A protein surface that mixes aromatic rings with acidic side chains sets a binder two tasks at once: covering the rings, and giving any carboxylate it shields from water a polar partner. This site on a bacterial Knr4/Smi1-like domain-containing protein posed that problem for a ranked series of variants of an 85-residue minibinder. All structures and binding effects described here were computed, not measured.

Target sequence: METIPANSELNWEFVEPLNEKALSGLEERLKIGFSDAFKDFVKRSNYGFSQWRSFVVGNKSYTFKHVLNFNLEGLFIDFMQSLKEWLEPEEIIFANDGYGGYYLLNTATDVVLFLDTDDGSKHALLHLKMFLKKLESRG

Starting binder: MVEAVERGMSQRNYRALWVEMRRRGARSAADHTRVIREFFAANPELASPEVRAALIRIFSDPIQRDFDQLDVLFLRERARERAAA

Here is the predicted structure of the unmutated complex.
């Protein structure tokens, strides 16, 4: 079995510490529930810049730019409203690729999706825990 | 900087720049600067020098505030254009 180097984990830059009630406020406003895995992710990476982390799912390469700032409810809602025609009720945006691609989370299933606003395509990538492993670890 | 881009560039042209950045794999301030300059040298009518300078600063700033504001503005404009169609 090949060992994945532990020292290749992603170092988030410019993280803004998450306000105590930011996520619960969004859960109330949006009438959704975040999983513990997602809450833990946002706590460590809120507004974090991935230094353009690239990773592969299937035979396609994806780029991650930054996690949205969950402390800024108004801006978060503006993104949600701007994308609403592509979103199911249980879906939220949480990050972007910097080029019109957006990472969505289905909060009912914890599946991460990618939305490409250039062609309007939307497709599932991975369950959140596997997605975060791909994103934050080099293996 | 966001206001200059909003006044001087359509969401369609902003999206065309996204496509070009992705196609070239632009991942640094130098990459973004090069792509912006080359794209608008080939398409000079799409953005004034002022708009090009603003885009270079926005894409190169590691703090993402102006970038997010620009994204929301163009997403809103796209939504308004679709509603009017």
């Amino acid at each position: 079995m090949e060992t994945i180097p532990a020292n290749s984990e992603l170092n988030w830059e410019f993280v803004e510490p998450l306000n105590e009630k930011a996520l619960s406020g969004l859960e109330e406003r949006l009438k959704i529930g975040f999983s513990d895995a997602f809450k833990d992710f946002v706590k460590r990476s809120n507004y974090g810049f991935s230094q353009w982390r690239s990773f592969v799912v299937g035979n396609k390469s994806y780029t991650f730019k930054h996690v949205l700032n969950f402390n800024l409810e108004g801006l978060f809602i503006d993104f949600m409203q701007s994308l609403k025609e592509w979103l199911e009720p249980e879906e939220i945006i949480f990050a972007n690729d910097g080029y019109g691609g957006y990472y969505l989370l289905n909060t009912a299933t914890d599946v991460v999706l990618f939305l490409d606003t250039d062609d309007g395509s939307k497709h599932a990538l991975l369950h959140l825990k596997m997605f975060l492993k791909k994103l934050e670890s080099r293996g | 900087m966001v206001e200059a881009v909003e006044r001087g560039m359509s969401q369609r042209n902003y999206r065309a720049l996204w496509v070009e950045m992705r196609r070239r794999g632009a991942r640094s301030a130098a990459d973004h600067t090069r792509v912006i300059r080359e794209f608008f040298a080939a398409n000079p009518e799409l953005a004034s020098p002022e708009v090009r300078a603003a885009l270079i600063r926005i894409f190169s700033d590691p703090i993402q505030r102006d970038f997010d504001q620009l994204d929301v503005l163009f997403l809103r404009e796209r939504a308004r254009e679709r509603a009017a169609a």

Each variant was compared with the parent sequence, meaning the best design up to that point. The first was M21V+I63D. Binder Met21 had rested against target Tyr99, while Ile63, in a binder loop, had no steady partner. The M21V+I63D form was predicted to grip the target more tightly. Val21 still touched Tyr99, Asp63 hydrogen-bonded to target Tyr47, and binder Val72 reached target Leu75. The new hydrogen bond was a plausible cause, though the substitutions came together. Both were carried forward.

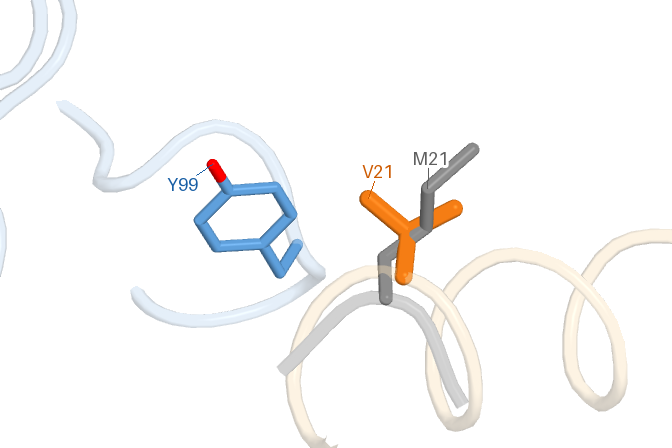
M21V beside target Tyr99, with the old side chain in gray, the new one in orange and the target in blue. These views use one predicted model apiece and draw its polar contacts as dashes; the text goes by what most predictions agree on, which may be fewer bonds.

Binder Val72, on helix 5, lay against target Leu75 and Phe79. Its substitution, V72R, worsened predicted binding sharply. No reliable bound arrangement emerged, perhaps because a long, charged side chain was a poor match for this oily patch.

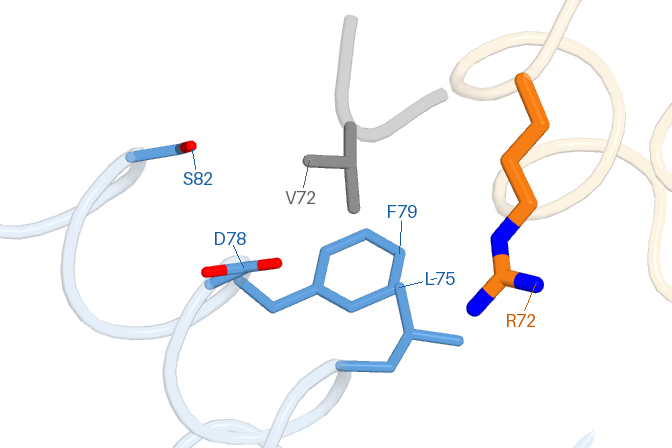
V72R laid onto the parent's pose, near target Leu75, Asp78, Phe79 and Ser82.

Next came V19R, on helix 2, where the binder's valine only grazed target Asp118. The predicted call was enhanced binding. Arg19 lay along Asp118 and formed a salt bridge, apparently supplying the reach and charge that valine lacked. Although a backbone hydrogen bond from binder Ala26 to target Tyr99 was lost, V19R joined the parent sequence.

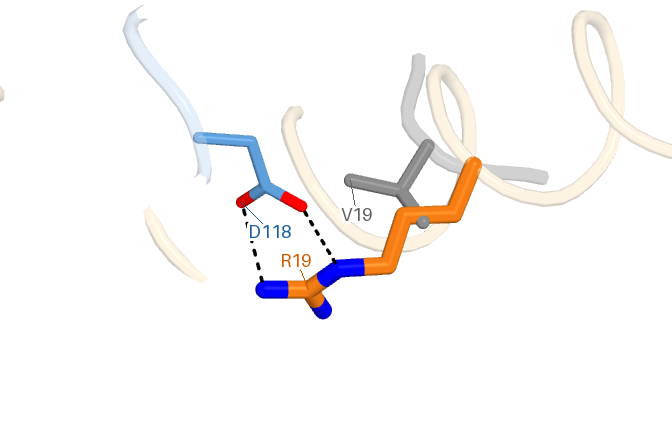
V19R beside target Asp118.

H32N replaced a histidine on binder helix 3 that leaned on target Trp52 and hydrogen-bonded to Tyr99. Relative to the parent sequence, it lowered computed affinity. Asn32 hardly reached either residue, suggesting that a small polar amide could not stand in for the ring.

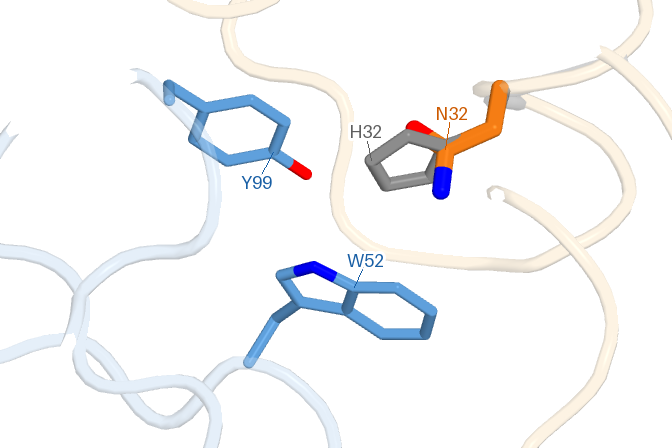
H32N with target Trp52 and Tyr99.

H32M put methionine in place of the same histidine, between target Trp52 and Tyr99. This form was modelled to grip far less tightly. Met32 kept the Trp52 contact but not the hydrogen bond. Binder Arg22 also lost its salt bridge to target Asp97, and binder Phe67 left target His66, so the disturbance seemed to spread.

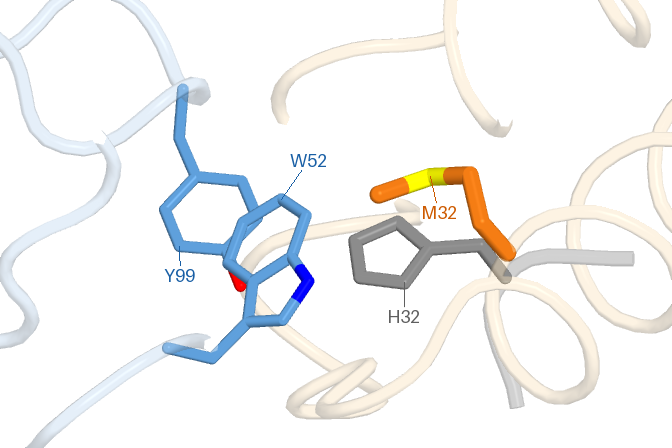
H32M with target Trp52 and Tyr99.

In F59A+D71T, the binder gave up Phe59, which brushed target Trp52 and Gly98, and Asp71, which touched target Phe79 and hydrogen-bonded to Tyr102. The pair greatly worsened predicted binding and yielded no dependable complex. Losing the phenyl ring may have loosened the binder's fold, or threonine may have failed to engage Tyr102; the variant could not separate these possibilities.

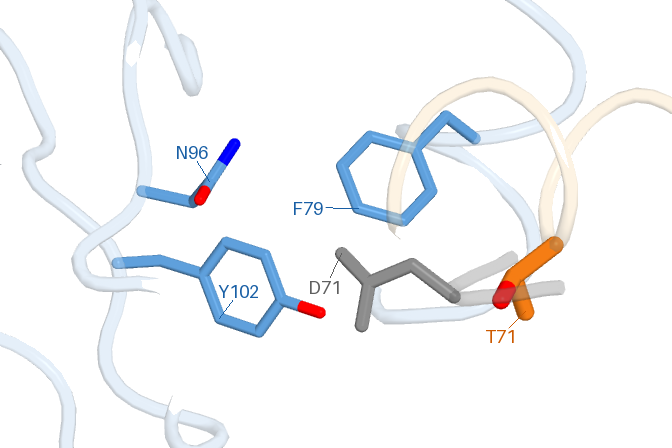
D71T near target Phe79, Asn96 and Tyr102.

R22H altered an arginine on binder helix 2 that paired with target Asp97 and Asp116 while lying against Tyr99. The prediction was much reduced binding. His22 retained only the Tyr99 contact, probably because a shorter, mostly neutral side chain could not serve the two carboxylates.

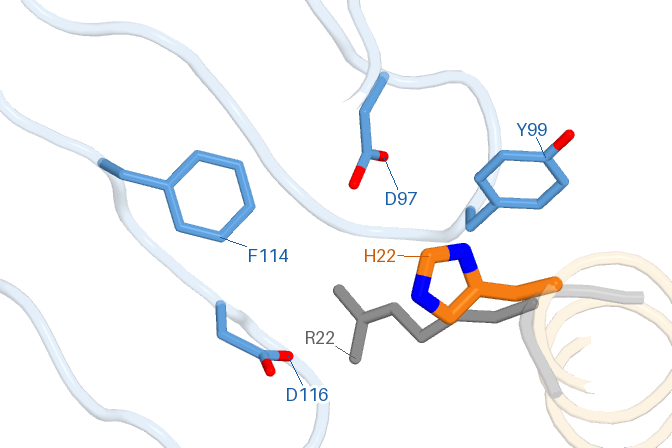
R22H among target Asp97, Tyr99, Phe114 and Asp116.

Q64S shortened a binder loop residue that touched target Tyr47 and His66 and hydrogen-bonded to Lys65. Against the parent sequence, it raised predicted affinity. Ser64 preserved those contacts and added hydrogen bonds to His66 and, through its own backbone, to Tyr47. A small hydroxyl side chain likely let the loop settle more snugly. Q64S was kept.

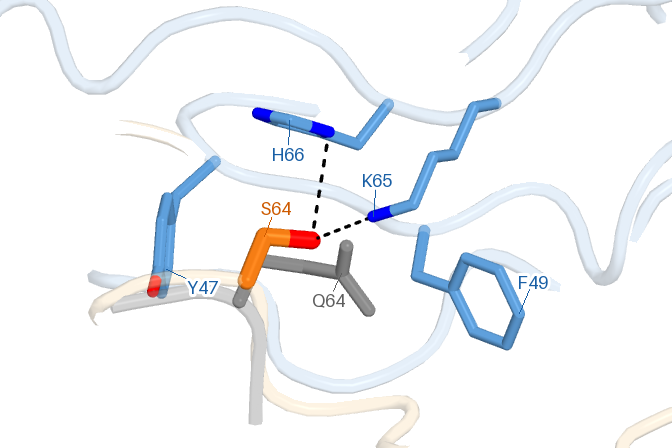
Q64S with target Tyr47, Phe49, Lys65 and His66.

R15Y+S64T changed that serine together with binder Arg15, which held target Asp118 by a salt bridge and a hydrogen bond to its backbone. This form was expected to hold the target far less tightly. Tyr15 touched target Thr117 instead, while binder Arg78 picked up a salt bridge to Asp118. Thr64 still bonded to target Tyr47 and His66, but no longer to Lys65. Either the missing charge or threonine's extra methyl group could have been responsible.

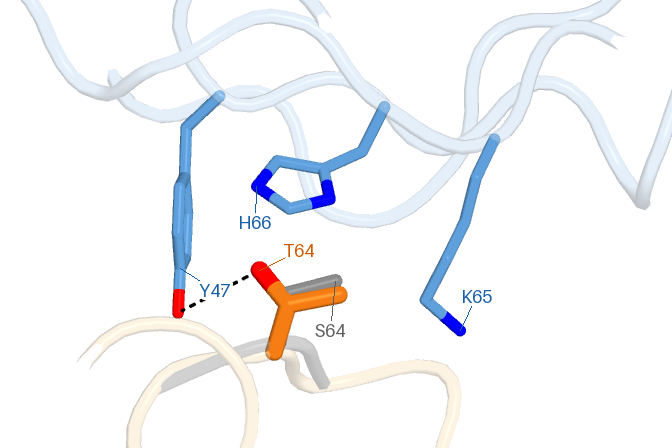
S64T with target Tyr47, Lys65 and His66.

S64L removed the binder hydroxyl that had bonded to target Lys65 and His66, and it made computed binding much worse. Leu64 kept the backbone bond to target Tyr47, but its hydrocarbon side chain could replace neither of the others. Binder Pro62 and Asp63 lost contact with target Phe49 and Phe14, respectively, as though the added bulk had displaced the loop.

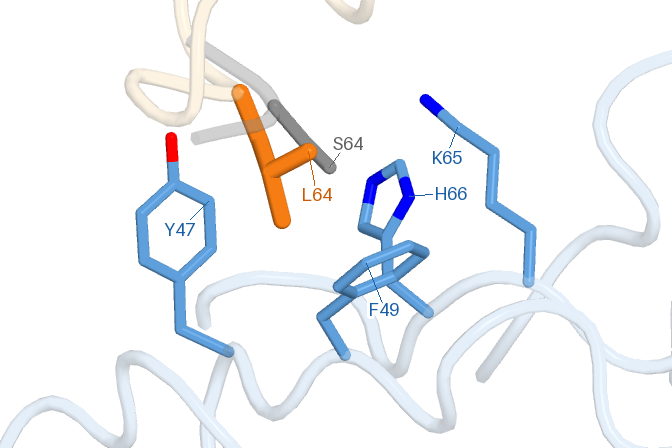
S64L with target Tyr47, Phe49, Lys65 and His66.

H32K exchanged the binder histidine that contacted target Trp52 and Tyr99 for lysine. The predicted call was a steep drop in binding. Like methionine, Lys32 touched Trp52 without bonding to Tyr99, and binder Arg22 again lost its bridge to target Asp97. A flexible amine apparently could not reproduce the ring's hydrogen-bond geometry.

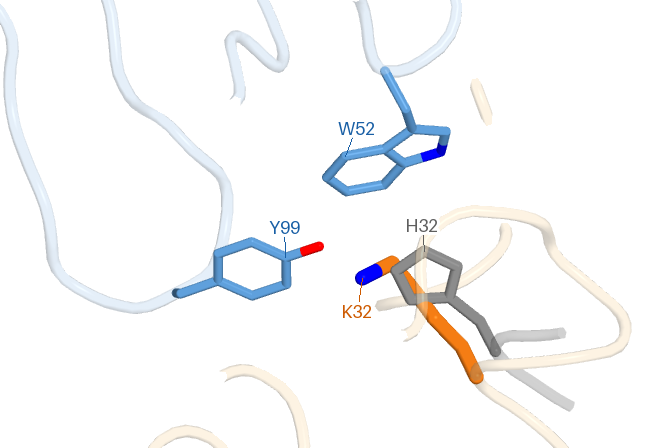
H32K with target Trp52 and Tyr99.

S64L+D71S replaced two of the binder's hydrogen-bonding residues: Ser64, partner to target Tyr47, Lys65 and His66, and Asp71, partner to target Tyr102. Modelled affinity fell far below that of the parent sequence. All those bonds vanished, leaving Leu64 against target Tyr47 and His66, and Ser71 against target Phe79. Since S64L alone had been very costly, the share due to D71S remained unclear.

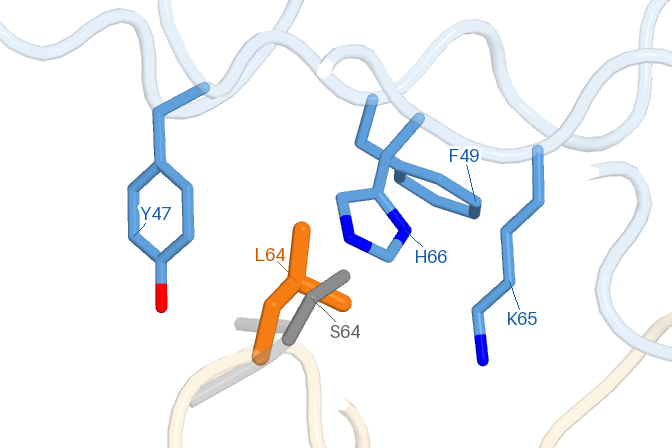
S64L in the paired variant, with target Tyr47, Phe49, Lys65 and His66.

R19F+R65Y swapped two binder arginines for aromatic residues. Arg19 had paired with target Asp118, and the backbone of Arg65 had bonded to target Tyr47. This form was predicted to grip much more weakly. Phe19 scarcely met Asp118, whereas Tyr65 kept its backbone bond and touched target Leu72. Binder Arg22 traded target Asp97 for Asp118, and binder His32 lost its bond to target Tyr99. A disrupted polar network was a reasonable explanation, though neither substitution was tested alone.

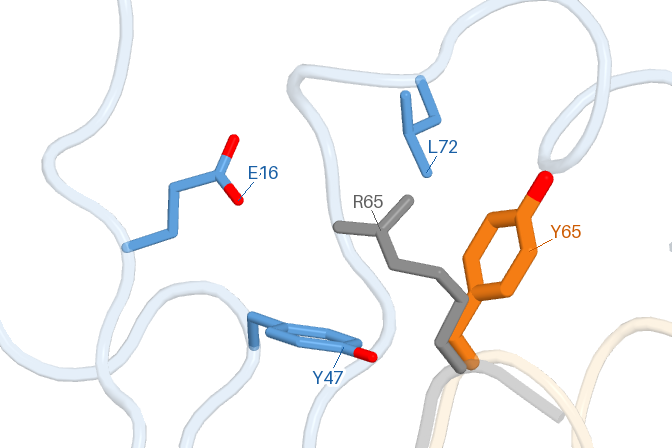
R65Y near target Glu16, Tyr47 and Leu72.

Then came R15I, which replaced the binder arginine bonded to both the side chain and backbone of target Asp118. It worsened predicted binding. Ile15 made only glancing contact, and binder Arg78 lost a hydrogen bond to the Asp118 backbone. This acidic loop seemed to favor a long, positive partner even with Arg19 nearby.

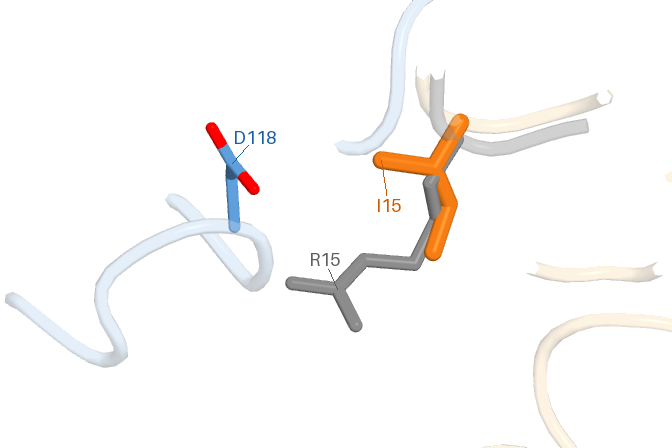
R15I beside target Asp118.

S64W placed tryptophan where the binder's serine bonded to target Tyr47, Lys65 and His66. The computed verdict was greatly reduced binding. Trp64 touched all of these and target Phe49, but made no hydrogen bonds to them, and binder Pro62 and Asp63 lost packing contacts. Extra surface appeared to be a poor trade for well-placed polar bonds.

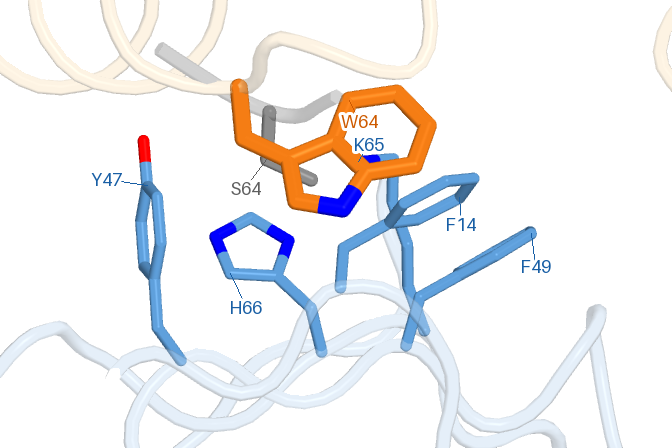
S64W among target Phe14, Tyr47, Phe49, Lys65 and His66.

V21M restored the starting methionine where binder Val21 touched target Tyr99. With the parent sequence as the baseline, it raised predicted affinity and was retained. Met21 touched the same tyrosine, so its own contacts did not explain the gain. Elsewhere, binder Phe59 met target Trp52, binder Arg76 settled against target Asp78, and binder Arg82 bridged to target Glu85, while some packing on target Tyr102 and Trp86 was lost. The result suggested that I63D had driven the gain in the first variant.

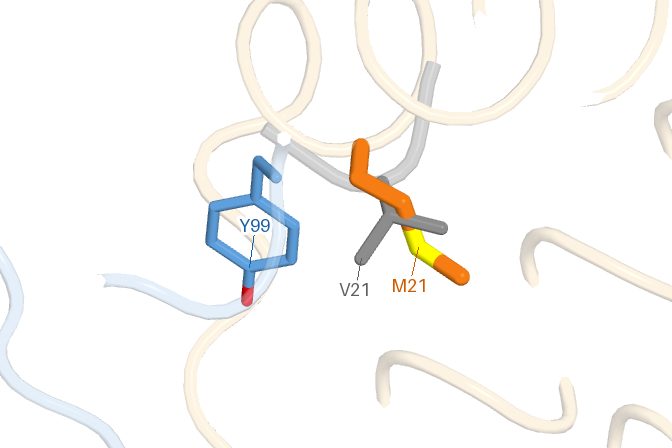
V21M beside target Tyr99.

H32I replaced binder His32, which now lay against both target Trp52 and Tyr99 and bonded to the latter. This form was expected to grip less tightly. Ile32 only skimmed the two rings, and binder Phe59 lost its Trp52 contact. As with the other substitutions here, the likely deficit was histidine's combination of a flat ring and a hydrogen bond.

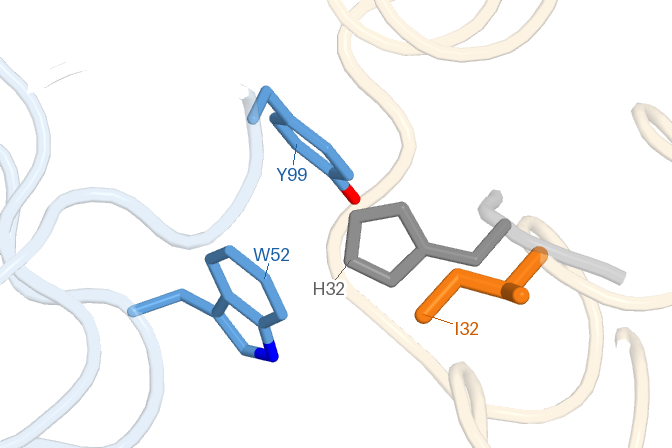
H32I with target Trp52 and Tyr99.

D63L+R82H changed binder Asp63, which touched target Phe14 and bonded to Tyr47, and binder Arg82, which bridged to target Glu85 and rested on Trp86. The pair made modelled binding far worse. Leu63 kept Phe14 and bonded to Tyr47 through its backbone, while neighboring Ser64 lost its own backbone bond to that tyrosine. His82 kept only Trp86. The altered loop, the lost salt bridge or both may have mattered.

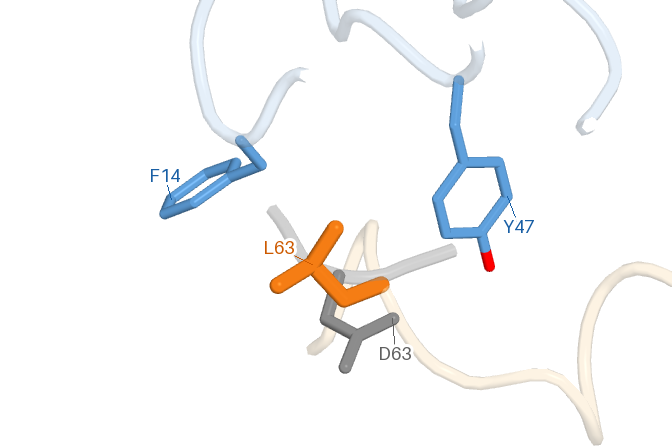
D63L with target Phe14 and Tyr47.

The best design overall was the V21M variant, which differed from the start by V19R+I63D+Q64S. It ranked far above the starting binder in predicted binding, and its interface was modelled with confidence.

Final binder: MVEAVERGMSQRNYRALWREMRRRGARSAADHTRVIREFFAANPELASPEVRAALIRIFSDPDSRDFDQLDVLFLRERARERAAA

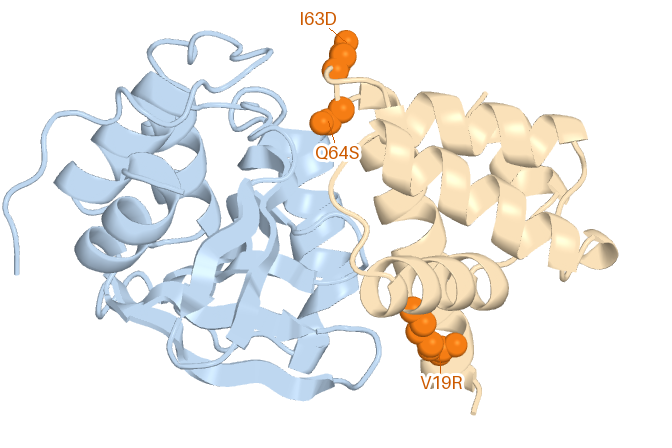
The final complex, with the target in pale blue, the binder in pale orange and side chains that differ from the start as orange spheres.

The predictions favored arginines at binder positions 15, 19 and 22, facing target Asp97, Asp116 and Asp118. Around target Tyr99, the binder packed Trp18 and Met21, and histidine at position 32 outperformed every replacement tried, apparently because it could both rest on target Trp52 and bond to Tyr99. In the binder loop facing target Tyr47, Lys65 and His66, the preferred residues were small and polar: Asp63 and Ser64.

Along helix 5, binder Val72 and Leu75 covered the hydrophobic patch around target Phe79. Binder Asp68 and Asp71 supplied hydrogen bonds, and Arg76 and Arg82 paired with target Asp78 and Glu85, although Val72 was the only one of these varied alone. The predictions argued against putting a long charged side chain at position 72, removing positive charge opposite the acidic cluster, or exchanging the hydrogen bonds at positions 32 and 64 for hydrophobic bulk.